# Minibinder design review: zinc resistance-associated protein

The target is the zinc resistance-associated protein from Halothiobacillus.

Target sequence: MNKRALTLSAFAAATLMATALLPVQAGTSAQHKSAAESAQIVNLMPVLLHHEQSLDLTAEQKAFFAAWMKKYPPRRAEIEQDVADMRAKLRALILEGGHQAQRDFMIQQLGASHAQLLMMSALDVETVQEHLSKAQYRKLVDLYRAGEK

Starting binder: SKDLFEKVYQILAELAEATSAEEKQDLLFDFQDLFRSASSERSKEFFNEISKVIAKNDPDEILTESKKIIDKYEK

Modelled complex:
């Protein structure tokens, strides 16, 4: 039942890293978003939006990223909520004991959802690259690395 | 059902041909919507296996690997 969980290096690594970086945080969307923020391996959008003027974004670029912020963050938040719900159920199964098949199946689902969140973070960065000039993107990455988020 | 497998195969075929990250992201959300609608243990197991294929991120292998999985679960 669990043979294949460790055969996909990106999936397995993403699952372990995301699980280790998400402490159990009961009950609040703000605390959940902080834990999900640590599971988001790279997030350039807050830095981009904070520095729109210094990046010299065109009106077309601003419109694109404004539309982006309406479209994708709510969908990502749905997956993050599903992960939080699965974590709560898995925690209960582990504490109760005696549900190894159900526990192991839920671990697989949780791992799949974490892998998708990591892939979406990578695609977010690619989309930013596709819609900035080389110079704008280089400056954005420099701002991100300097600790601007 | 065959409709589910056809929808998943179509999403994966489009993902393999996708040239923009935005297109890939939309397809992954379409996949997640199908996954969220899966109610049986067997269908959830199928989606877990397809998720592993997606995670490989290999456009040359995505359809061949997914077809093996679809054949396994269609029986």
């Amino acid at each position: 039942m669990n043979k294949r969980a460790l055969t996909l290096s990106a999936f397995a690594a993403a699952t372990l890293m995301a699980t280790a970086l998400l402490p159990v945080q009961a009950g609040t969307s703000a605390q959940h978003k902080s834990a999900a923020e640590s599971a988001q391996i790279v997030n350039l959008m807050p830095v981009l939006l904070h520095h729109e003027q210094s990046l010299d974004l065109t009106a077309e670029q601003k419109a694109f990223f404004a539309a982006w912020m309406k479209k994708y963050p709510p969908r990502r938040a749905e997956i993050e909520q599903d992960v939080a719900d699965m974590r709560a159920k898995l925690r209960a199964l582990i504490l109760e004991g005696g549900h190894q098949a159900q526990r192991d199946f839920m671990i697989q689902q949780l791992g799949a959802s974490h892998a998708q969140l990591l892939m979406m973070s990578a695609l977010d960065v690619e989309t930013v690259q596709e819609h900035l000039s080389k110079a704008q993107y280089r400056k954005l990455v420099d701002l991100y690395r300097a600790g601007e988020k | 059902s065959k409709d589910l497998f056809e929808k998943v195969y179509q999403i994966l075929a489009e993902l393999a041909e996708a040239t923009s990250a935005e297109e890939k992201q939309d397809l992954l959300f379409d996949f997640q919507d199908l996954f969220r609608s899966a109610s049986s243990e067997r269908s959830k197991e199928f989606f877990n296996e397809i998720s592993k294929v997606i995670a490989k991120n290999d456009p040359d292998e995505i359809l061949t690997e997914s077809k093996k999985i679809i054949d396994k679960y269609e029986k």

All structures and binding changes here are computed predictions, not measurements.

## Helix 3 and the ends of helix 2

The first design makes the substitution E41L in binder helix 3, where the glutamate only grazes target F105. The variant is predicted to bind about as well as the starting binder, which remains the reference. Leucine settles against F105, but binder E22 loses contact with target Y72, and no net benefit emerges.

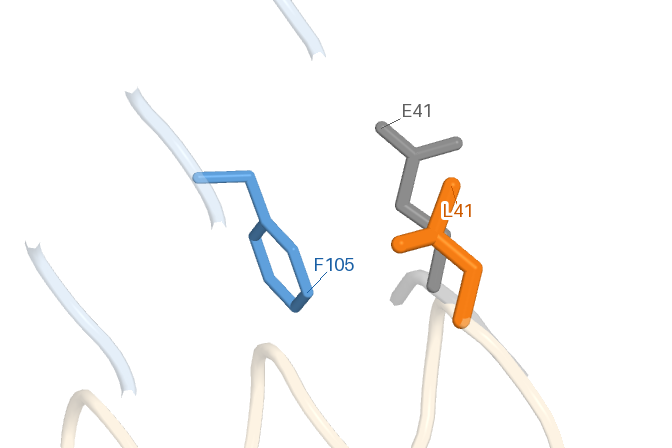
E41L beside target F105, with the old side chain gray, the new one orange and target residues blue. Throughout, dashed lines are the polar contacts of just the one model drawn; the text follows the consensus of the predictions, so the two can differ.

K24I replaces a helix 2 lysine that rests on target L123. Predicted binding drops. Isoleucine keeps L123 and reaches target T7, while binder A21 loses target T127. The branched side chain may seat this end of the helix less well than flexible lysine.

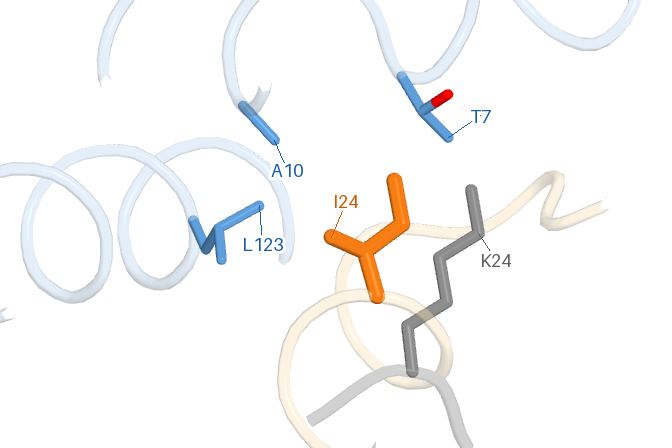
K24I with target T7, A10 and L123.

The next design pairs S20N, at a loop serine skimming target E130, with Q25Y, at a glutamine that touches target Y72 and M120 and hydrogen-bonds to D124. It is expected to keep the reference's affinity. N20 stays marginal, while Y25 retains the hydrogen bond and adds target W68 and L123. The broader contact brings no evident reward.

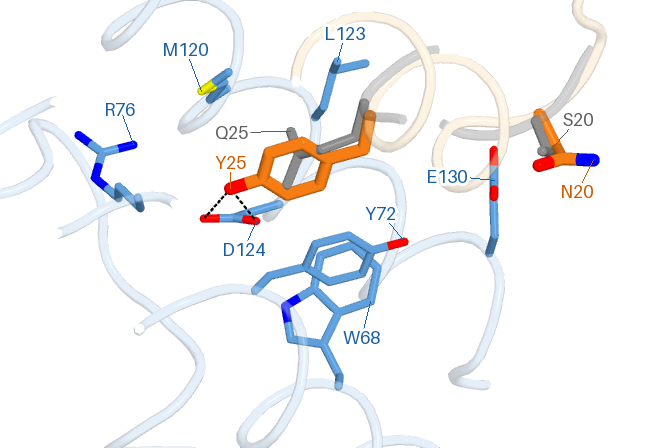
S20N and Q25Y with target W68, Y72, M120, L123, D124 and E130.

R36E changes an arginine salt-bridged to target E78 and D82, and E49P changes a helix 3 glutamate with no lasting target contact. Compared with the reference, the pair shows a predicted loss of affinity. The bridges disappear and E36 sits near the like charge of D82. Repulsion is a plausible cause, but proline may also disrupt helix 3.

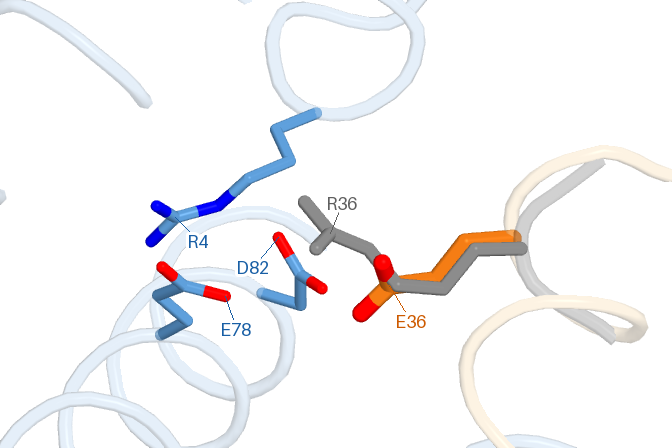
R36E near target E78 and D82.

## Helix 3 beside target Q108

N48T alters an asparagine lying against target Q108 and Q109. Predicted affinity improves, and this design becomes the reference. Threonine contacts target F105 and Q109, and binder R36 leans onto target E78. Its methyl group may suit the aromatic neighbor better than an amide does.

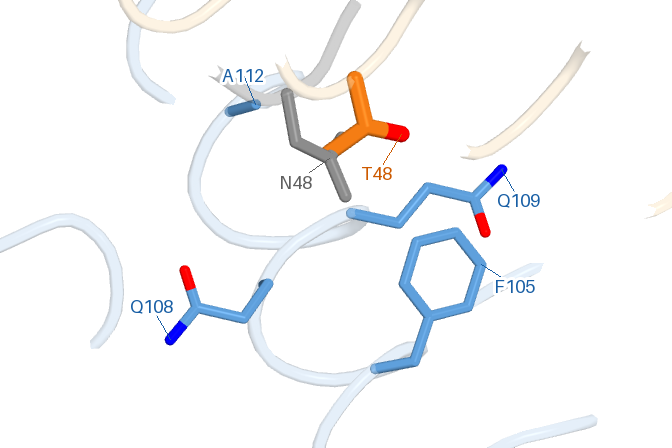
N48T with target F105, Q108, Q109 and A112.

K52I removes a lysine that touches and hydrogen-bonds to target Q108. According to the prediction, the binder holds the target no better or worse. Isoleucine merely brushes target A112, so the lost hydrogen bond appears dispensable.

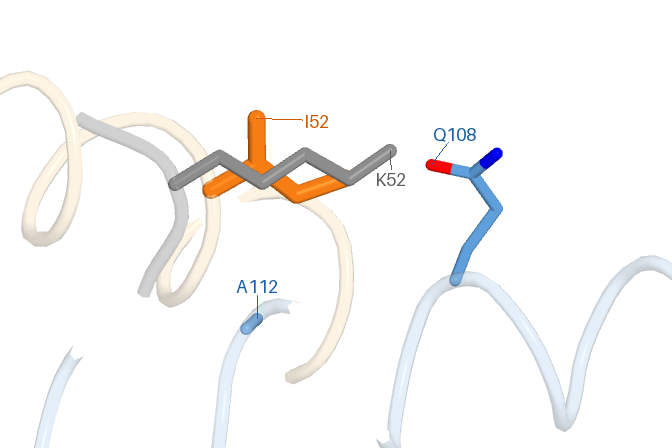
K52I with target Q108 and A112.

## Helix 2 between target Y72 and T127

Q25L replaces the glutamine that, in the current reference, touches target Y72 and hydrogen-bonds to D124. This variant is predicted to bind better and is carried forward. Leucine nestles among target Y72, M120, L123 and D124. Binder E22 gains a backbone hydrogen bond to target T127, and binder D30 a salt bridge to target R75. A compact nonpolar side chain probably fits this largely hydrophobic patch better than glutamine or the bulkier tyrosine.

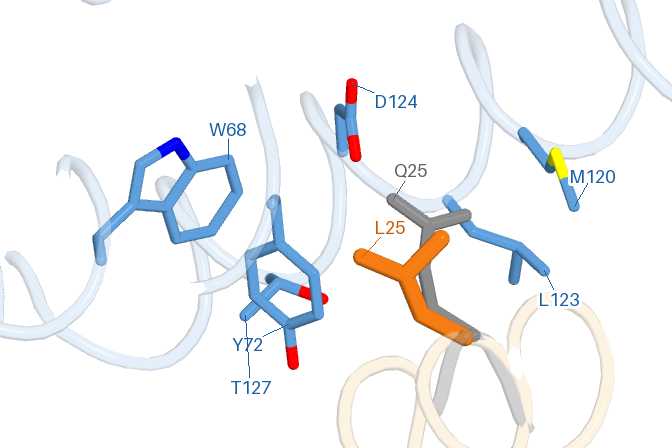
Q25L with target Y72, M120, L123 and D124, the old binder overlaid on the new pose.

L25K puts a charge in place of that leucine, between target Y72, M120, L123 and D124. Modelled binding drops. Lysine forms a salt bridge with D124 but loses M120, as does binder Q32. The ion pair apparently cannot repay the cost of a charge in these nonpolar surroundings.

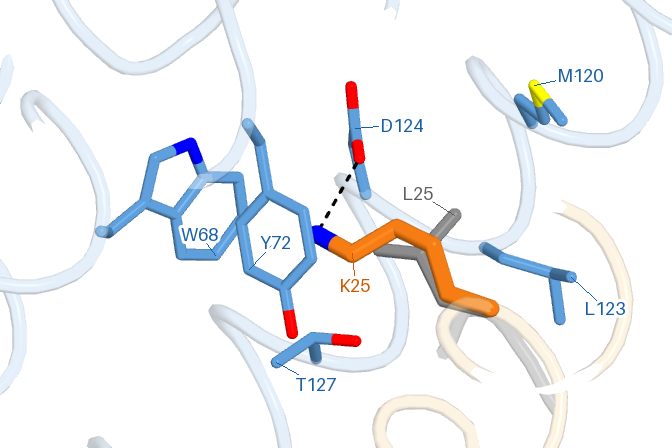
L25K with target Y72, M120, L123 and D124.

E22K changes a glutamate against target F64 and T127, and F35Q a phenylalanine at the fringe of target Q109. The variant is expected to match the reference's affinity. K22 keeps its contacts, including the backbone hydrogen bond to T127, though it approaches positively charged target K71. Q35 only skims target Q116. Neither original side chain seems essential.

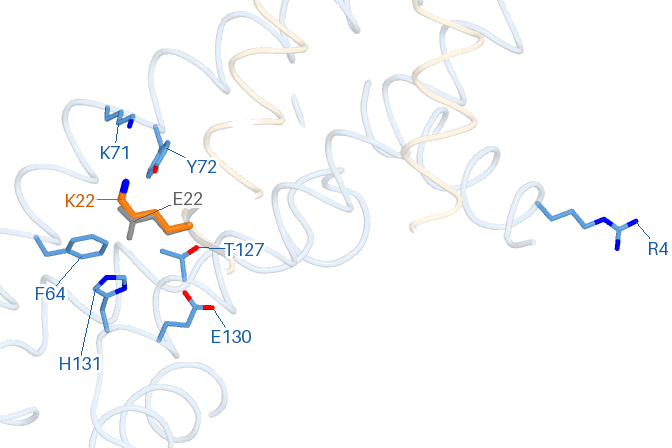
E22K with target F64, K71 and T127.

## Around the turn from helix 1 to helix 2

E17K reverses a helix 1 charge that has no steady target partner. Relative to the reference, predicted affinity shows no change. Lysine finds no partner either, which probably explains the indifference.

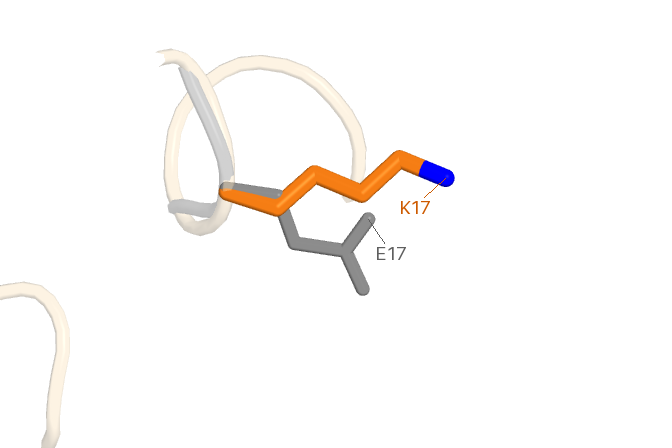
E17K, with the old binder overlaid on the new pose and no target residue close enough to draw.

A21T enlarges an alanine that touches target E126 and hydrogen-bonds through its backbone to E130. Computed affinity is reduced. Threonine hydrogen-bonds to target T127 and E130, but binder E22 loses its hold on T127 and binder L25 leaves target D124. The extra bulk likely displaces its neighbors, and threonine is also a poorer helix former.

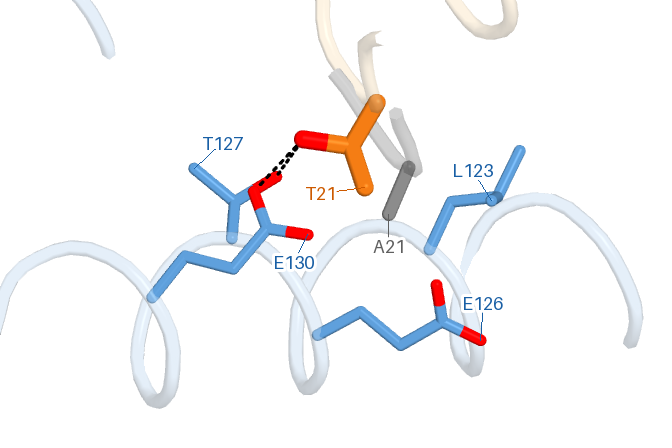
A21T with target L123, E126, T127 and E130.

E23W replaces a glutamate with no stable target contact. The prediction has the binder holding the target about as before. Tryptophan also stays unengaged, so its large surface apparently goes unused.

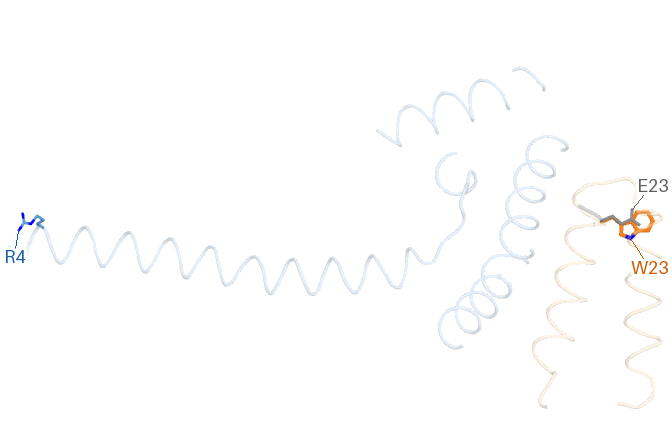
E23W with target R4.

## Along the three helices

K52R exchanges the lysine hydrogen-bonded to target Q108 for another basic residue. The variant is predicted to bind about the same. Arginine keeps the bond and lies against Q108, consistent with a tolerant position.

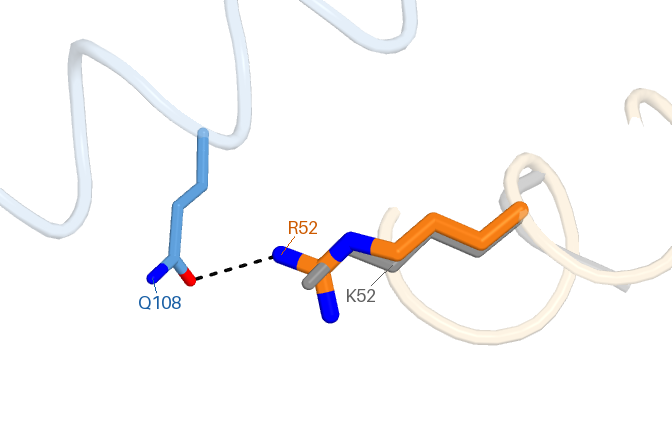
K52R with target Q108.

E14R in helix 1 and L27A in helix 2 alter residues without persistent target contacts. Predicted binding stays level. Both replacements remain outside the interface, and binder S51 loses a backbone hydrogen bond to target Q116 at no apparent cost.

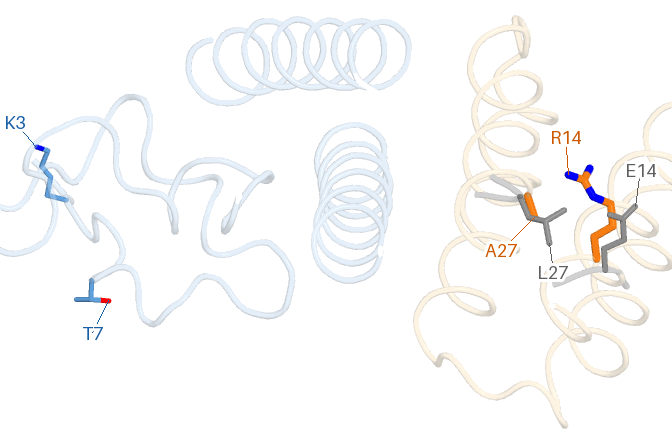
E14R and L27A with target K3 and T7.

Q32N shortens a glutamine touching target I79 and M120, while E45R reverses the charge of a glutamate resting on target F105. The variant is expected to gain affinity, and both substitutions enter the reference. N32 keeps its neighbors and adds a hydrogen bond to target Q116, and R45 stays on F105. The shorter amide may be better placed, or arginine may favor the aromatic ring, but neither substitution is tested alone.

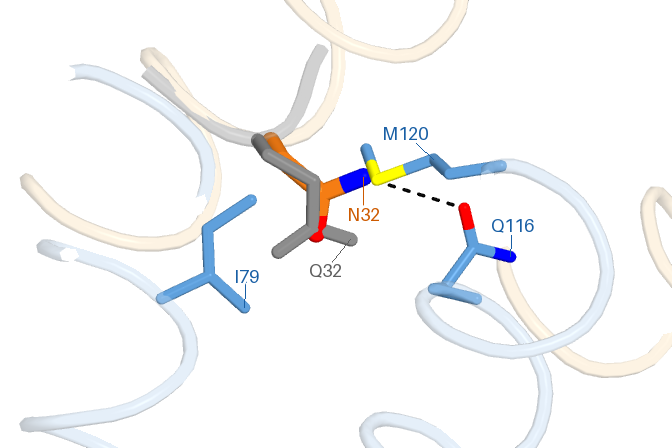
Q32N with target I79, Q116 and M120.

F29Y adds a hydroxyl to the phenylalanine surrounded by target Y72, R75, R76, I79 and M120. It comes with R45P, at the arginine on target F105. Against the reference, the design shows a predicted loss of affinity. Both positions keep their neighbors, and Y29 adds a backbone hydrogen bond with R75, but binder N32, R36 and S51 each lose some packing. Proline may distort helix 3, or the hydroxyl may crowd its site.

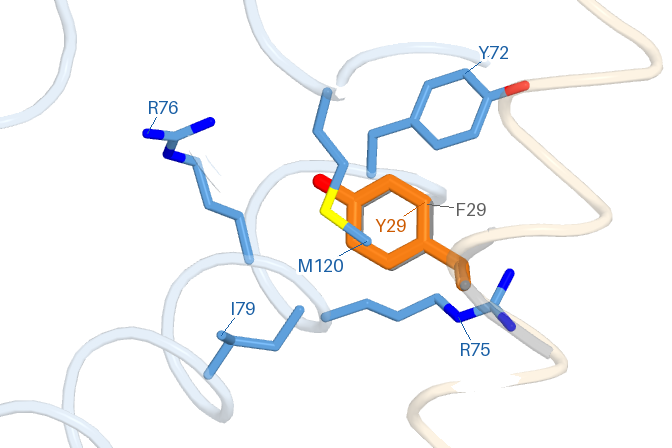
F29Y with target Y72, R75, R76, I79 and M120.

E22T changes the glutamate at target F64 and T127, and D30E lengthens an aspartate salt-bridged to target R75. Predicted affinity is essentially unchanged. T22 retains only its packing against T127, and E30 disengages. These links may be minor, or offset by a new hydrogen bond from binder S51 to target Q116.

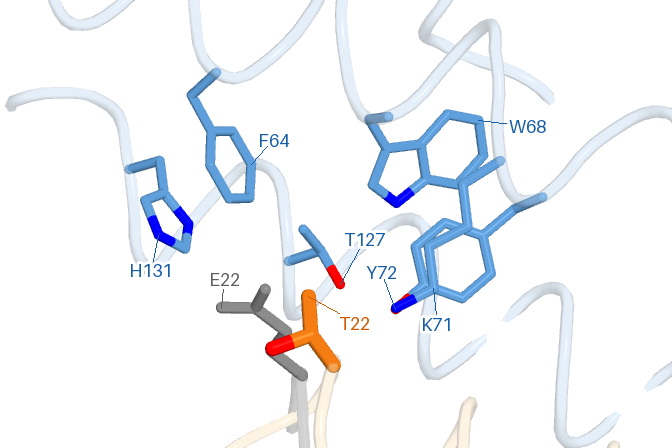
E22T with target F64, Y72 and T127.

K44H and R45A replace basic residues that both lie against target F105. According to the prediction, the binder becomes worse at holding the target. Histidine and alanine still touch F105, while binder S51 slips off target Q116. Shorter, largely uncharged side chains may cover the ring less well, though their separate effects are unknown.

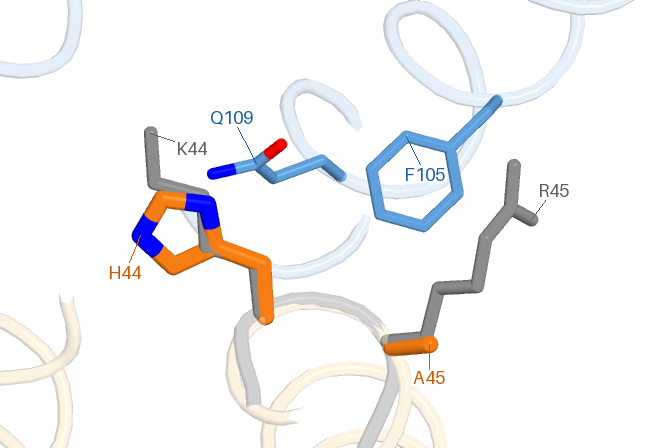
K44H and R45A with target F105 and Q109.

E22Q neutralizes the glutamate beside target F64 and T127. The variant is predicted to bind about as well as the reference. Glutamine preserves those contacts and adds a hydrogen bond to target Y72, again suggesting that side chain identity matters little here.

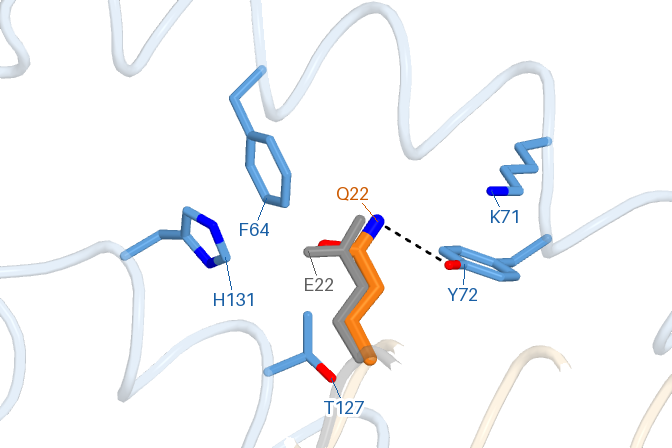
E22Q with target F64, Y72 and T127.

## The complete interface

The best design carries Q25L, Q32N, E45R and N48T. It is predicted to bind far better than the starting binder, with a confidently modelled interface.

Final binder: SKDLFEKVYQILAELAEATSAEEKLDLLFDFNDLFRSASSERSKRFFTEISKVIAKNDPDEILTESKKIIDKYEK

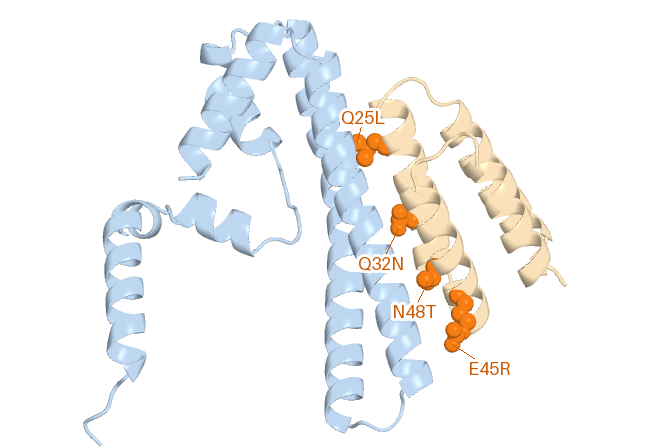
The final complex, with the target pale blue, the binder pale orange and side chains that differ from the start shown as orange spheres.

The predictions favor a nonpolar center on binder helix 2, with L25, L28 and F29 covering the target surface around Y72, I79, M119, M120 and L123. Position 25 has the clearest preference, for leucine. Nearby, alanine is favored over threonine at 21, and lysine over isoleucine at 24.

Polar contacts border this center: binder N32 meets target Q116, and R36 pairs with target E78 and D82. Binder D26 and D33 bridge to target K71 and R75, though, like L28, they are never varied. On helix 3, the predictions favor threonine at 48 and, more tentatively, long basic side chains at 44 and 45 against target F105.

Binder positions 14, 17, 22, 23, 41 and 52 tolerate the substitutions tried, with no predicted gain. The predictions argue against charge at 25 and added bulk at 21. On the evidence of paired substitutions only, they also discourage an acid at 36, tyrosine at 29 and proline within helix 3.